The site on this target, a CATRA-associated small protein domain-containing protein from an unclassified Actinomadura, posed a mixed chemical problem. Its helices displayed small alanines and other nonpolar side chains among arginines, a lysine and several acids, so a binder had to cover a greasy surface while accommodating the charges around it.

The target sequence was: MPSTAGPRRARRKADMVLREVPGRELPADAWPRVAELVEALGRALGGPDPDAVLRAAAGLAAASAPRVTRIRGGDPPVPCPPAVRERVNVLVHELSRWDEAPAVPGADGGAGPGFAPGGARER

The starting design, a 68-residue helical minibinder, was: SDAALERQIDRNLAQLDDPRDRNIFRQLAPEAIAEFRRANPELADDPDAISRFLNQFFADFLRFVQQD

Backbone model:
């Protein structure tokens, strides 16, 4: 079943799309949809289905493409909002760690419950 | 006119070899069209504008799935 490179391909595509978002300039009214799609991609990345990841990444790529923006705008494009940039940076960082998650027996001691790689929200 | 869009989507699906890509596009295309209509109310009932959008969306999707 998962004998193909499907999960790796989906994550690679997600990484590529996410890295492009912070450099986009889009009409102001396009950013809320882009933000929704970044969140949807994050949820898919946390789940088990590489097709869901690929679908969310493809949707985000289309929504952040300049040619898909509204034609009638009079407003100039604006850069990526800081909140969206921060979300994207978190997801890109998590993706870089995905390929290094070893399954060493006994090394886990029940850790990894948190999402924070270097910080503890709670001690 | 919805029948015309469905035929266009079917033609796009026929150009995708990977069944997973076909399934993904089948789910994405109606959502993308709905979003296009919401974002462009003056074009929401213009079948030529929607068809041109879908052509561009499919070209972008094809590039996305083929790029490594």
């Amino acid at each position: 079943m998962p004998s193909t490179a499907g999960p790796r391909r989906a994550r690679r595509k997600a990484d590529m799309v996410l890295r492009e978002v912070p450099g986009r300039e889009l009409p102001a009214d396009a950013w809320p949809r882009v933000a929704e799609l970044v969140e949807a991609l994050g949820r898919a990345l946390g789940g088990p289905d590489p097709d869901a990841v690929l679908r969310a990444a493809a949707g985000l790529a289309a929504a952040s493409a300049p040619r898909v923006t509204r034609i009638r705008g009079g407003d100039p494009p604006v850069p990526c909002p800081p909140a969206v940039r921060e979300r994207v940076n978190v997801l890109v960082h998590e993706l870089s760690r995905w390929d290094e998650a070893p399954a060493v027996p006994g090394a886990d001691g029940g850790a990894g419950p948190g999402f924070a790689p270097g910080g503890a929200r709670e001690r | 006119s919805d029948a015309a869009l469905e035929r266009q989507i079917d033609r796009n699906l026929a150009q995708l070899d990977d069944p997973r890509d076909r399934n993904i596009f089948r789910q994405l295309a109606p959502e993308a069209i709905a979003e296009f209509r919401r974002a462009n109310p003056e074009l929401a009932d213009d079948p030529d504008a929607i068809s041109r959008f879908l052509n561009q969306f499919f070209a972008d999707f094809l590039r996305f799935v083929q790029q490594d």

Nothing was measured experimentally; all structures and binding effects were computational predictions. Each mutant was made from, and compared with, the incumbent, the leading design at that point.

## Mutant 1

Binder valine 65 was changed to aspartate and glutamine 67 to arginine. Val65, in the third helix, had made a backbone hydrogen bond to target Arg9; Gln67, just beyond, had made one to Lys13 and rested against Met16. The modelled interface deteriorated sharply. No reliable binding arrangement emerged, and neither new charge could be blamed alone.

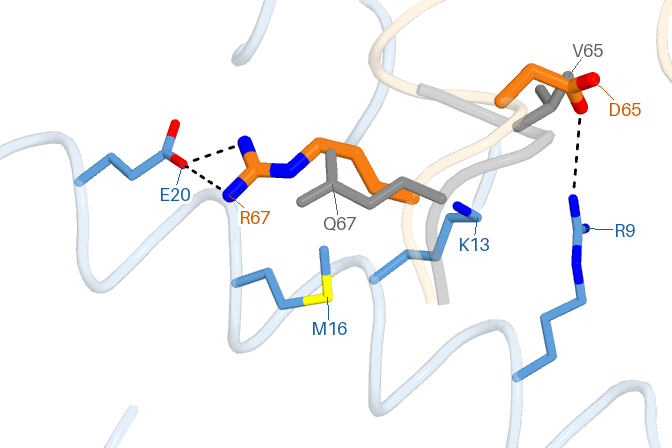
Mutations to Asp65 and Arg67 near target Arg9, Lys13, Met16 and Glu20, with old side chains gray, new ones orange and target residues blue. Here and below, any dashes link polar atoms that lie close in one sampled model; the discussion ignores those that don't recur across predictions.

## Mutant 2

Binder phenylalanine 64, in the third helix, went to isoleucine. Its ring had lain against target Lys13, Leu54, Ala57, Ala58 and Ala61, and its backbone had bonded to Lys13. The calculation strongly disfavored this mutant. Ile64 kept Lys13 and Ala61 but traded the rest for Met16 and Val17, while binder Arg63 gained a salt bridge to target Glu20. The shorter, branched side chain probably could not fill the ring's place.

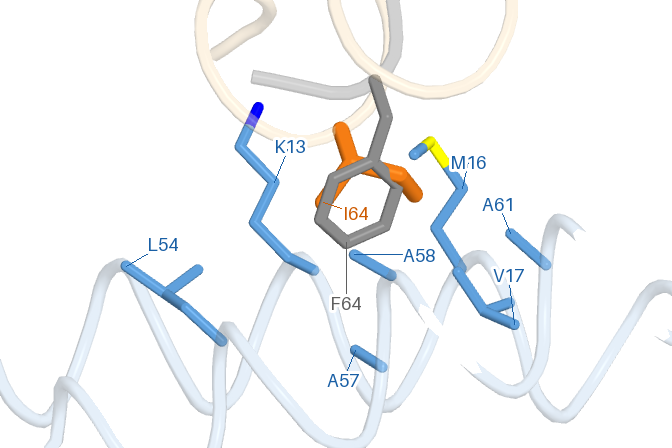
Phe64 to isoleucine, among target Lys13, Met16, Val17, Leu54, Ala57, Ala58 and Ala61.

## Mutant 3

Next came phenylalanine 64 to tyrosine, adding a hydroxyl to the binder ring that lay between target Lys13, Leu54 and the alanines. The modelled interface became much worse. Tyr64 hydrogen-bonded to the target's Ala58 backbone and touched Val17 but left Leu54, and binder Asp68 lost its salt bridge to target Arg12. The new bond may not have repaid the cost of burying a polar group.

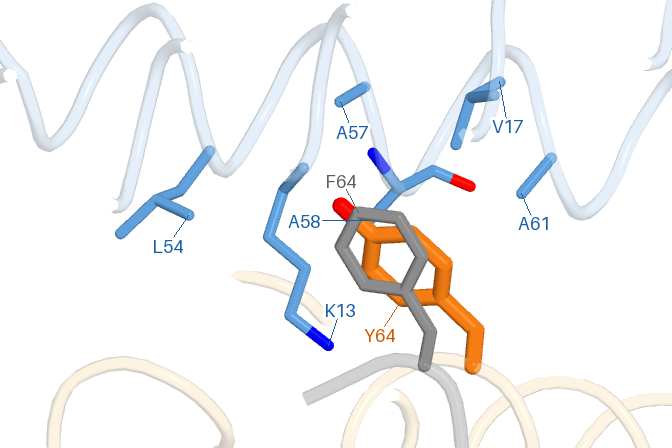
Phe64 to tyrosine, among target Lys13, Val17, Leu54, Ala57, Ala58 and Ala61.

## Mutant 4

This mutant combined asparagine 40 to glutamate with valine 65 to glutamate. The binder's loop residue Asn40 had touched target Arg70, and Val65 had bonded through its backbone to Arg9. The pair was heavily disfavored, and the binder could not be placed with confidence. Both mutants with an acid at position 65 had now fared this way, casting suspicion on that change, though it was never isolated.

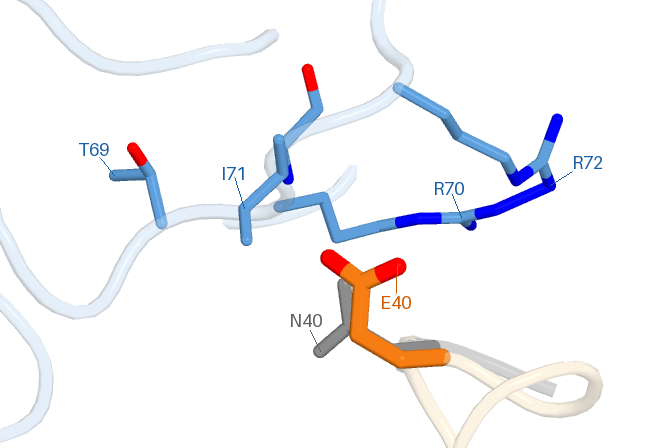
Asn40 to glutamate, laid onto the earlier design's pose, near target Thr69, Arg70, Ile71 and Arg72.

## Mutant 5

In the binder's second helix, leucine 28 to phenylalanine enlarged a side chain that had leaned on target Arg55 and Ala58. A large deterioration followed in the model. Phe28 touched Ala58 and Gly59 instead, and neighboring Gln27 also lost hold of Arg55. The ring was probably too bulky to sit as leucine had.

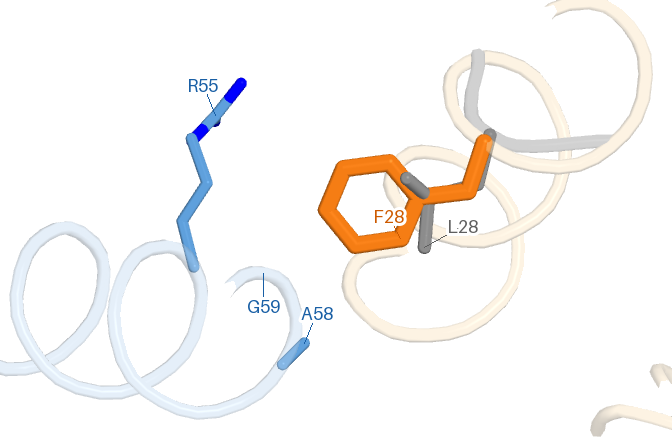
Leu28 to phenylalanine, with the old binder laid onto the new pose, near target Arg55, Ala58 and Gly59.

## Mutant 6

Glutamine 56 to leucine was paired with phenylalanine 64 to tyrosine. Binder Gln56 had touched target Arg67, and Phe64 the patch around Ala58. The calculation ranked this mutant far below the incumbent. Leu56 kept Arg67 and added Ile71, but Tyr64 again lost target Leu54. Since tyrosine alone had been very costly, it was the likelier cause.

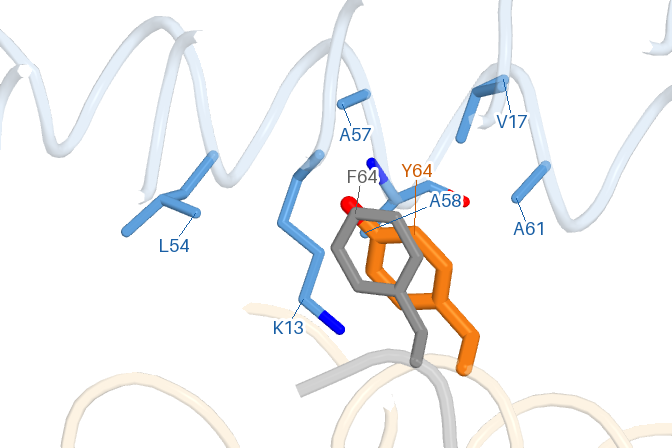
Phe64 to tyrosine in the double mutant, among target Lys13, Val17, Leu54, Ala57, Ala58 and Ala61.

## Mutant 7

Binder alanine 39, which had touched target Arg70 from the end of the second helix, was changed to lysine. The modelled interface improved, and this mutant became the incumbent. Lys39 hydrogen-bonded to the backbone of target Asp29, suggesting that its long, positively charged side chain reached a partner unavailable to alanine.

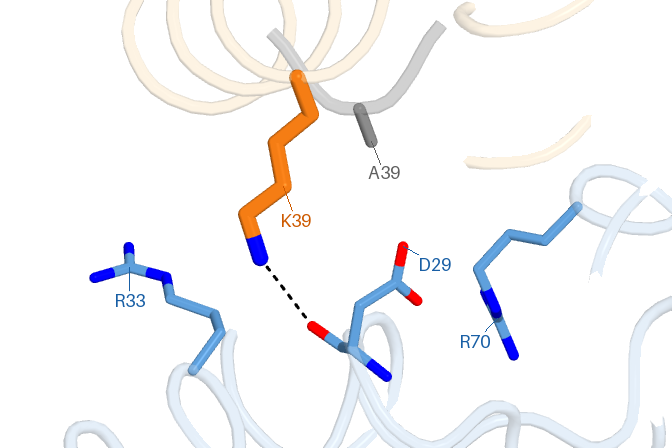
Ala39 to lysine, near target Asp29, Arg33 and Arg70.

## Mutant 8

Glutamine 66 to asparagine shortened a third-helix binder residue that had only grazed target Lys13. The calculation was essentially indifferent, and the incumbent stayed. Asn66 was just as peripheral, which probably explained the tolerance, although binder Val65 gained a backbone bond to Lys13.

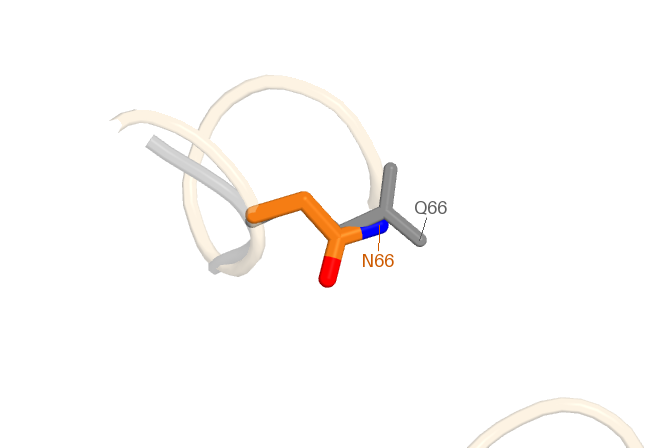
Gln66 to asparagine, with no target residue near enough to draw.

## Mutant 9

In a binder loop, aspartate 18 went to histidine; the acid had been in marginal contact with target Arg9. The modelled interface neither improved nor deteriorated appreciably. His18 found no lasting partner, and there had apparently been little to lose.

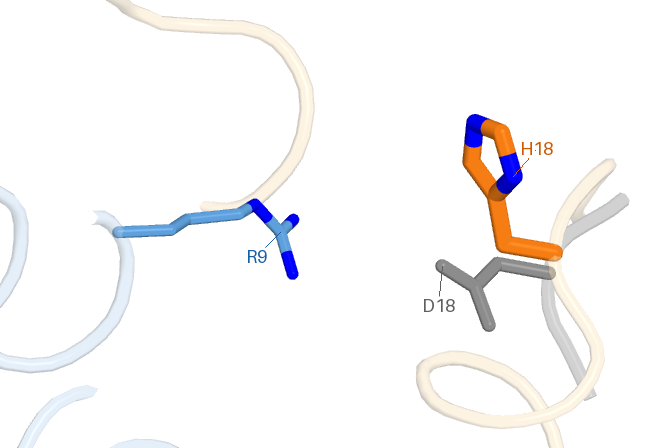
Asp18 to histidine, near target Arg9.

## Mutant 10

Aspartate 21 to glutamate lengthened the acid that had formed a salt bridge from the binder's second helix to target Arg9. The result was about level with the incumbent. Glu21 merely brushed Arg9, so the close pairing seemed dispensable, at least while a negative charge remained nearby.

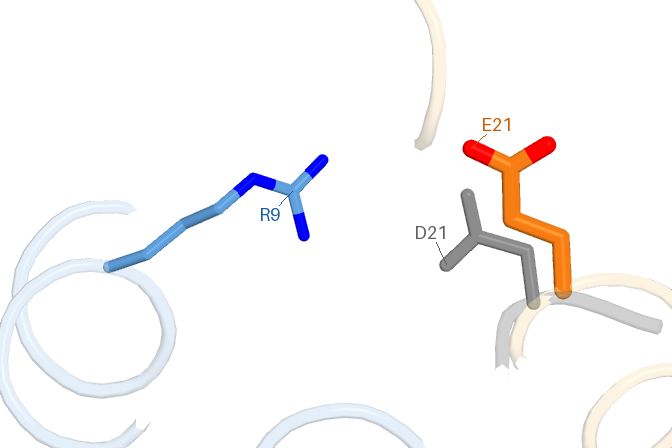
Asp21 to glutamate, near target Arg9.

## Mutant 11

Arginine 20 to asparagine came with aspartate 60 to serine. In the incumbent, binder Arg20 had formed a salt bridge with target Asp51, while binder Asp60 had paired with Arg67 and touched Ala62. The modelled interface deteriorated. Asn20 made no persistent contact, Ser60 kept only Ala62, and Lys39 lost its bond to target Asp29. The missing charge pairs were a plausible cause, but their shares could not be separated.

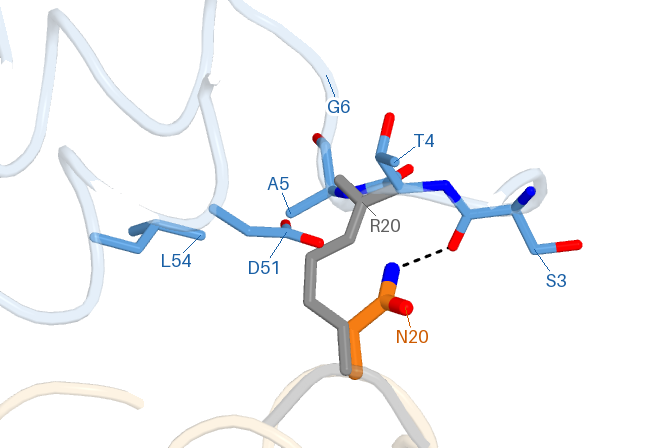
Arg20 to asparagine, near target Ser3, Thr4, Ala5, Gly6, Asp51 and Leu54.

## Mutant 12

Binder aspartate 21, the partner of target Arg9, was changed to isoleucine. This was disfavored by the calculation. Ile21 only skimmed target Leu54. Because glutamate had been tolerated without the salt bridge, the loss probably reflected the removal of negative charge or polarity near Arg9.

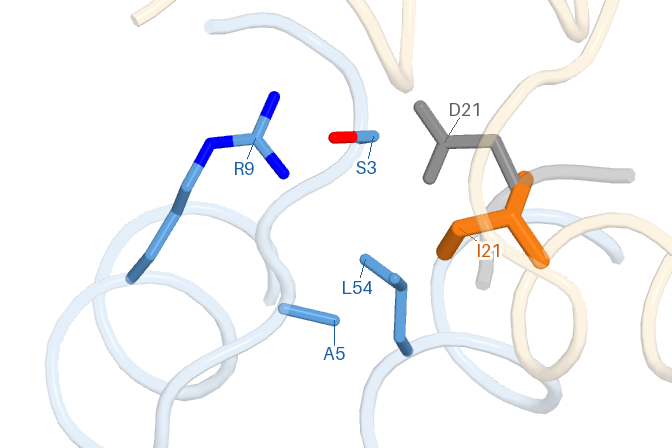
Asp21 to isoleucine, near target Ser3, Ala5, Arg9 and Leu54.

## Mutant 13

Glutamine 27 to glutamate was combined with glutamine 66 to aspartate. Binder Gln27 had lain against target Arg55 and hydrogen-bonded to it; Gln66 had grazed Lys13. In the model, the interface worsened. Glu27 formed a salt bridge with Arg55 and Asp66 remained peripheral, so the contacts did not explain the decline.

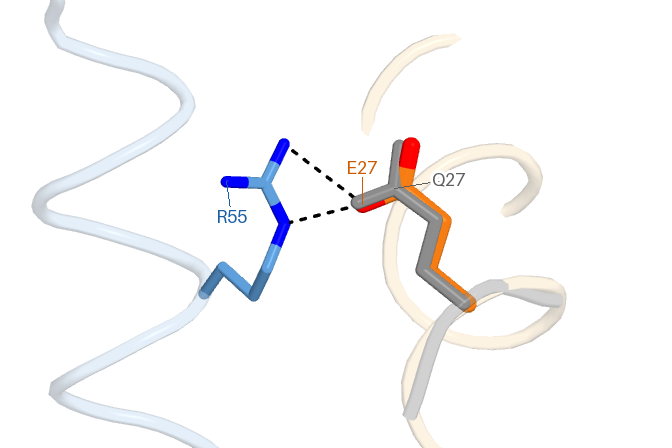
Gln27 to glutamate, near target Arg55.

## Mutant 14

The mutations were asparagine 12 to glutamine and glutamate 35 to arginine. Binder Asn12, in the first helix, had had no regular partner, while Glu35, in the second, had rested against target Arg33. The calculation favored this mutant, which took over as incumbent. Gln12 stayed off the interface, and Arg35 lay against Arg33 despite their like charges. Binder Val65 gained a backbone bond to target Lys13, while the Lys39 bond to Asp29 and the Gln56 contact with Arg67 disappeared. These shifts offered no clear explanation, and neither mutation could be credited alone.

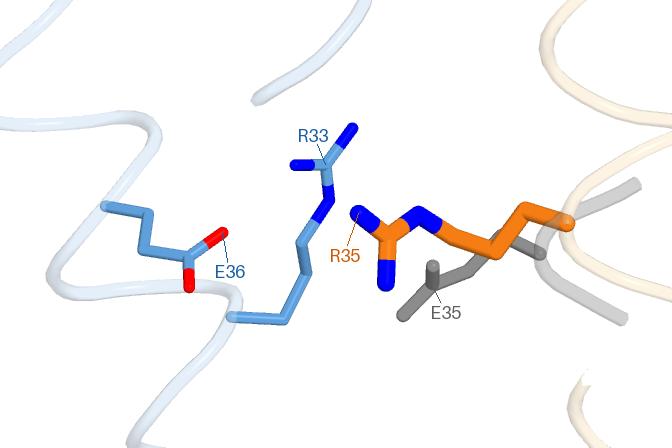
Glu35 to arginine, near target Arg33 and Glu36.

## Mutant 15

Leucine 54 to glycine removed a side chain from the binder's third helix that had made no consistent contact with the target. The modelled interface was about as good as before, and the incumbent was retained. Gly54 was likewise uninvolved, which probably explained the result, although glycine generally destabilizes helices.

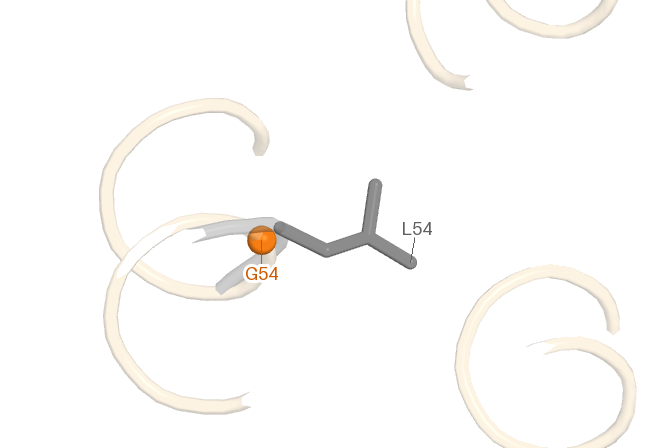
Binder Leu54 to glycine, with no target residue near enough to draw.

## Mutant 16

Binder asparagine 40, a loop residue by now without a stable target partner, went to serine. The calculation showed no real preference. Ser40 also stayed clear, so the choice between these small polar residues appeared to matter little.

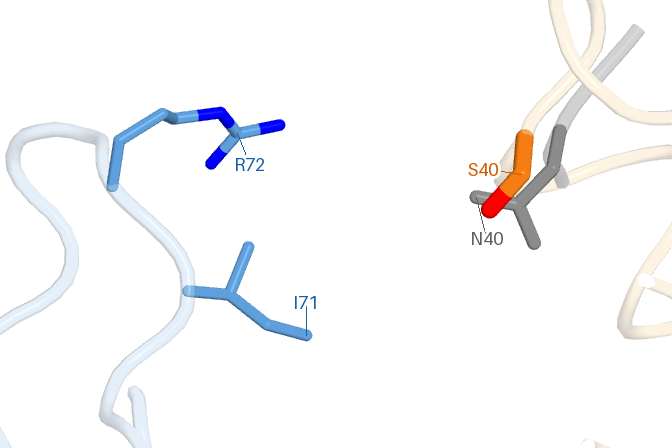
Asn40 to serine, near target Ile71 and Arg72.

## Mutant 17

Leucine 28 to lysine put a charge where the binder had met target Arg55 and Ala58. The modelled interface deteriorated severely, leaving no trustworthy placement of the binder. A positive charge beside Arg55 was probably unwelcome; together with the phenylalanine result, this suggested a site selective for both size and nonpolar character.

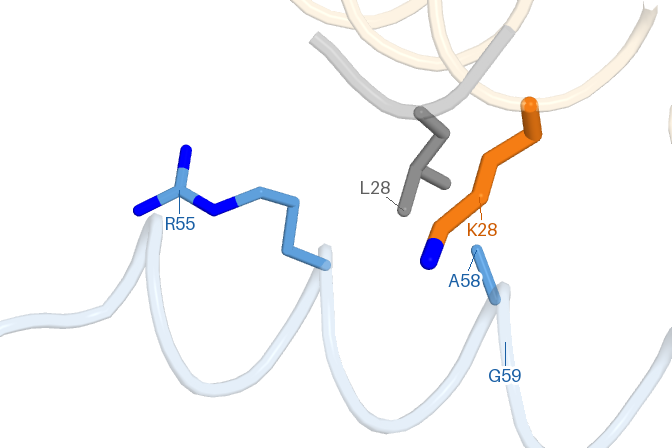
Leu28 to lysine, near target Arg55, Ala58 and Gly59.

## What the predictions favored

The best design overall was mutant 14, carrying asparagine 12 to glutamine, glutamate 35 to arginine and alanine 39 to lysine. Its interface was predicted with confidence and was strongly favored over the starting one.

Its sequence was: SDAALERQIDRQLAQLDDPRDRNIFRQLAPEAIARFRRKNPELADDPDAISRFLNQFFADFLRFVQQD

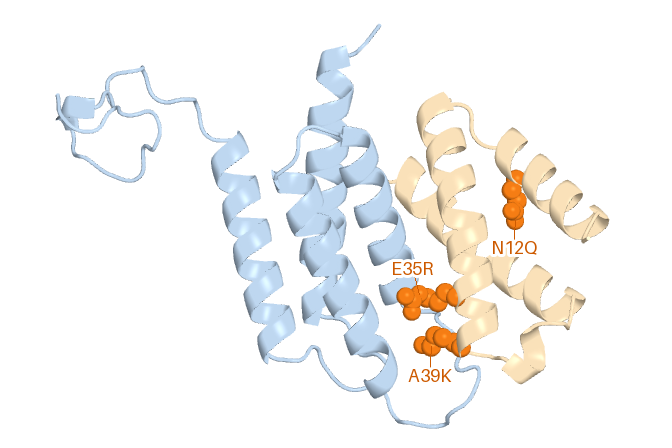
The final complex, with the target pale blue, the binder pale orange and side chains that differ from the start as orange spheres.

The predictions favored a closely fitted nonpolar center, with binder Phe64 against target Val17, Leu54, Ala57, Ala58 and Ala61, and binder Leu28 against Arg55 and Ala58. Isoleucine and tyrosine at 64, and phenylalanine and lysine at 28, were all strongly disfavored. Binder Ile24, Phe57 and Phe61 extended this surface but were never varied.

Around that center, the predictions favored an acid at binder position 21 near target Arg9. The best design also kept Gln27 on target Arg55, Asp60 on target Arg67, and backbone bonds from Val65 and Gln67 to the target's Arg9 and Lys13 region. Acids at 65, and the joint loss of Arg20 and Asp60, were best avoided, though that evidence came only from double mutants.

The gains came at the edge, from Lys39 and from Arg35 together with Gln12, while binder positions 18, 40, 54 and 66 tolerated the single mutations tried. An added hydrogen bond or salt bridge did not by itself earn a better prediction; preserving the nonpolar fit was the more dependable guide.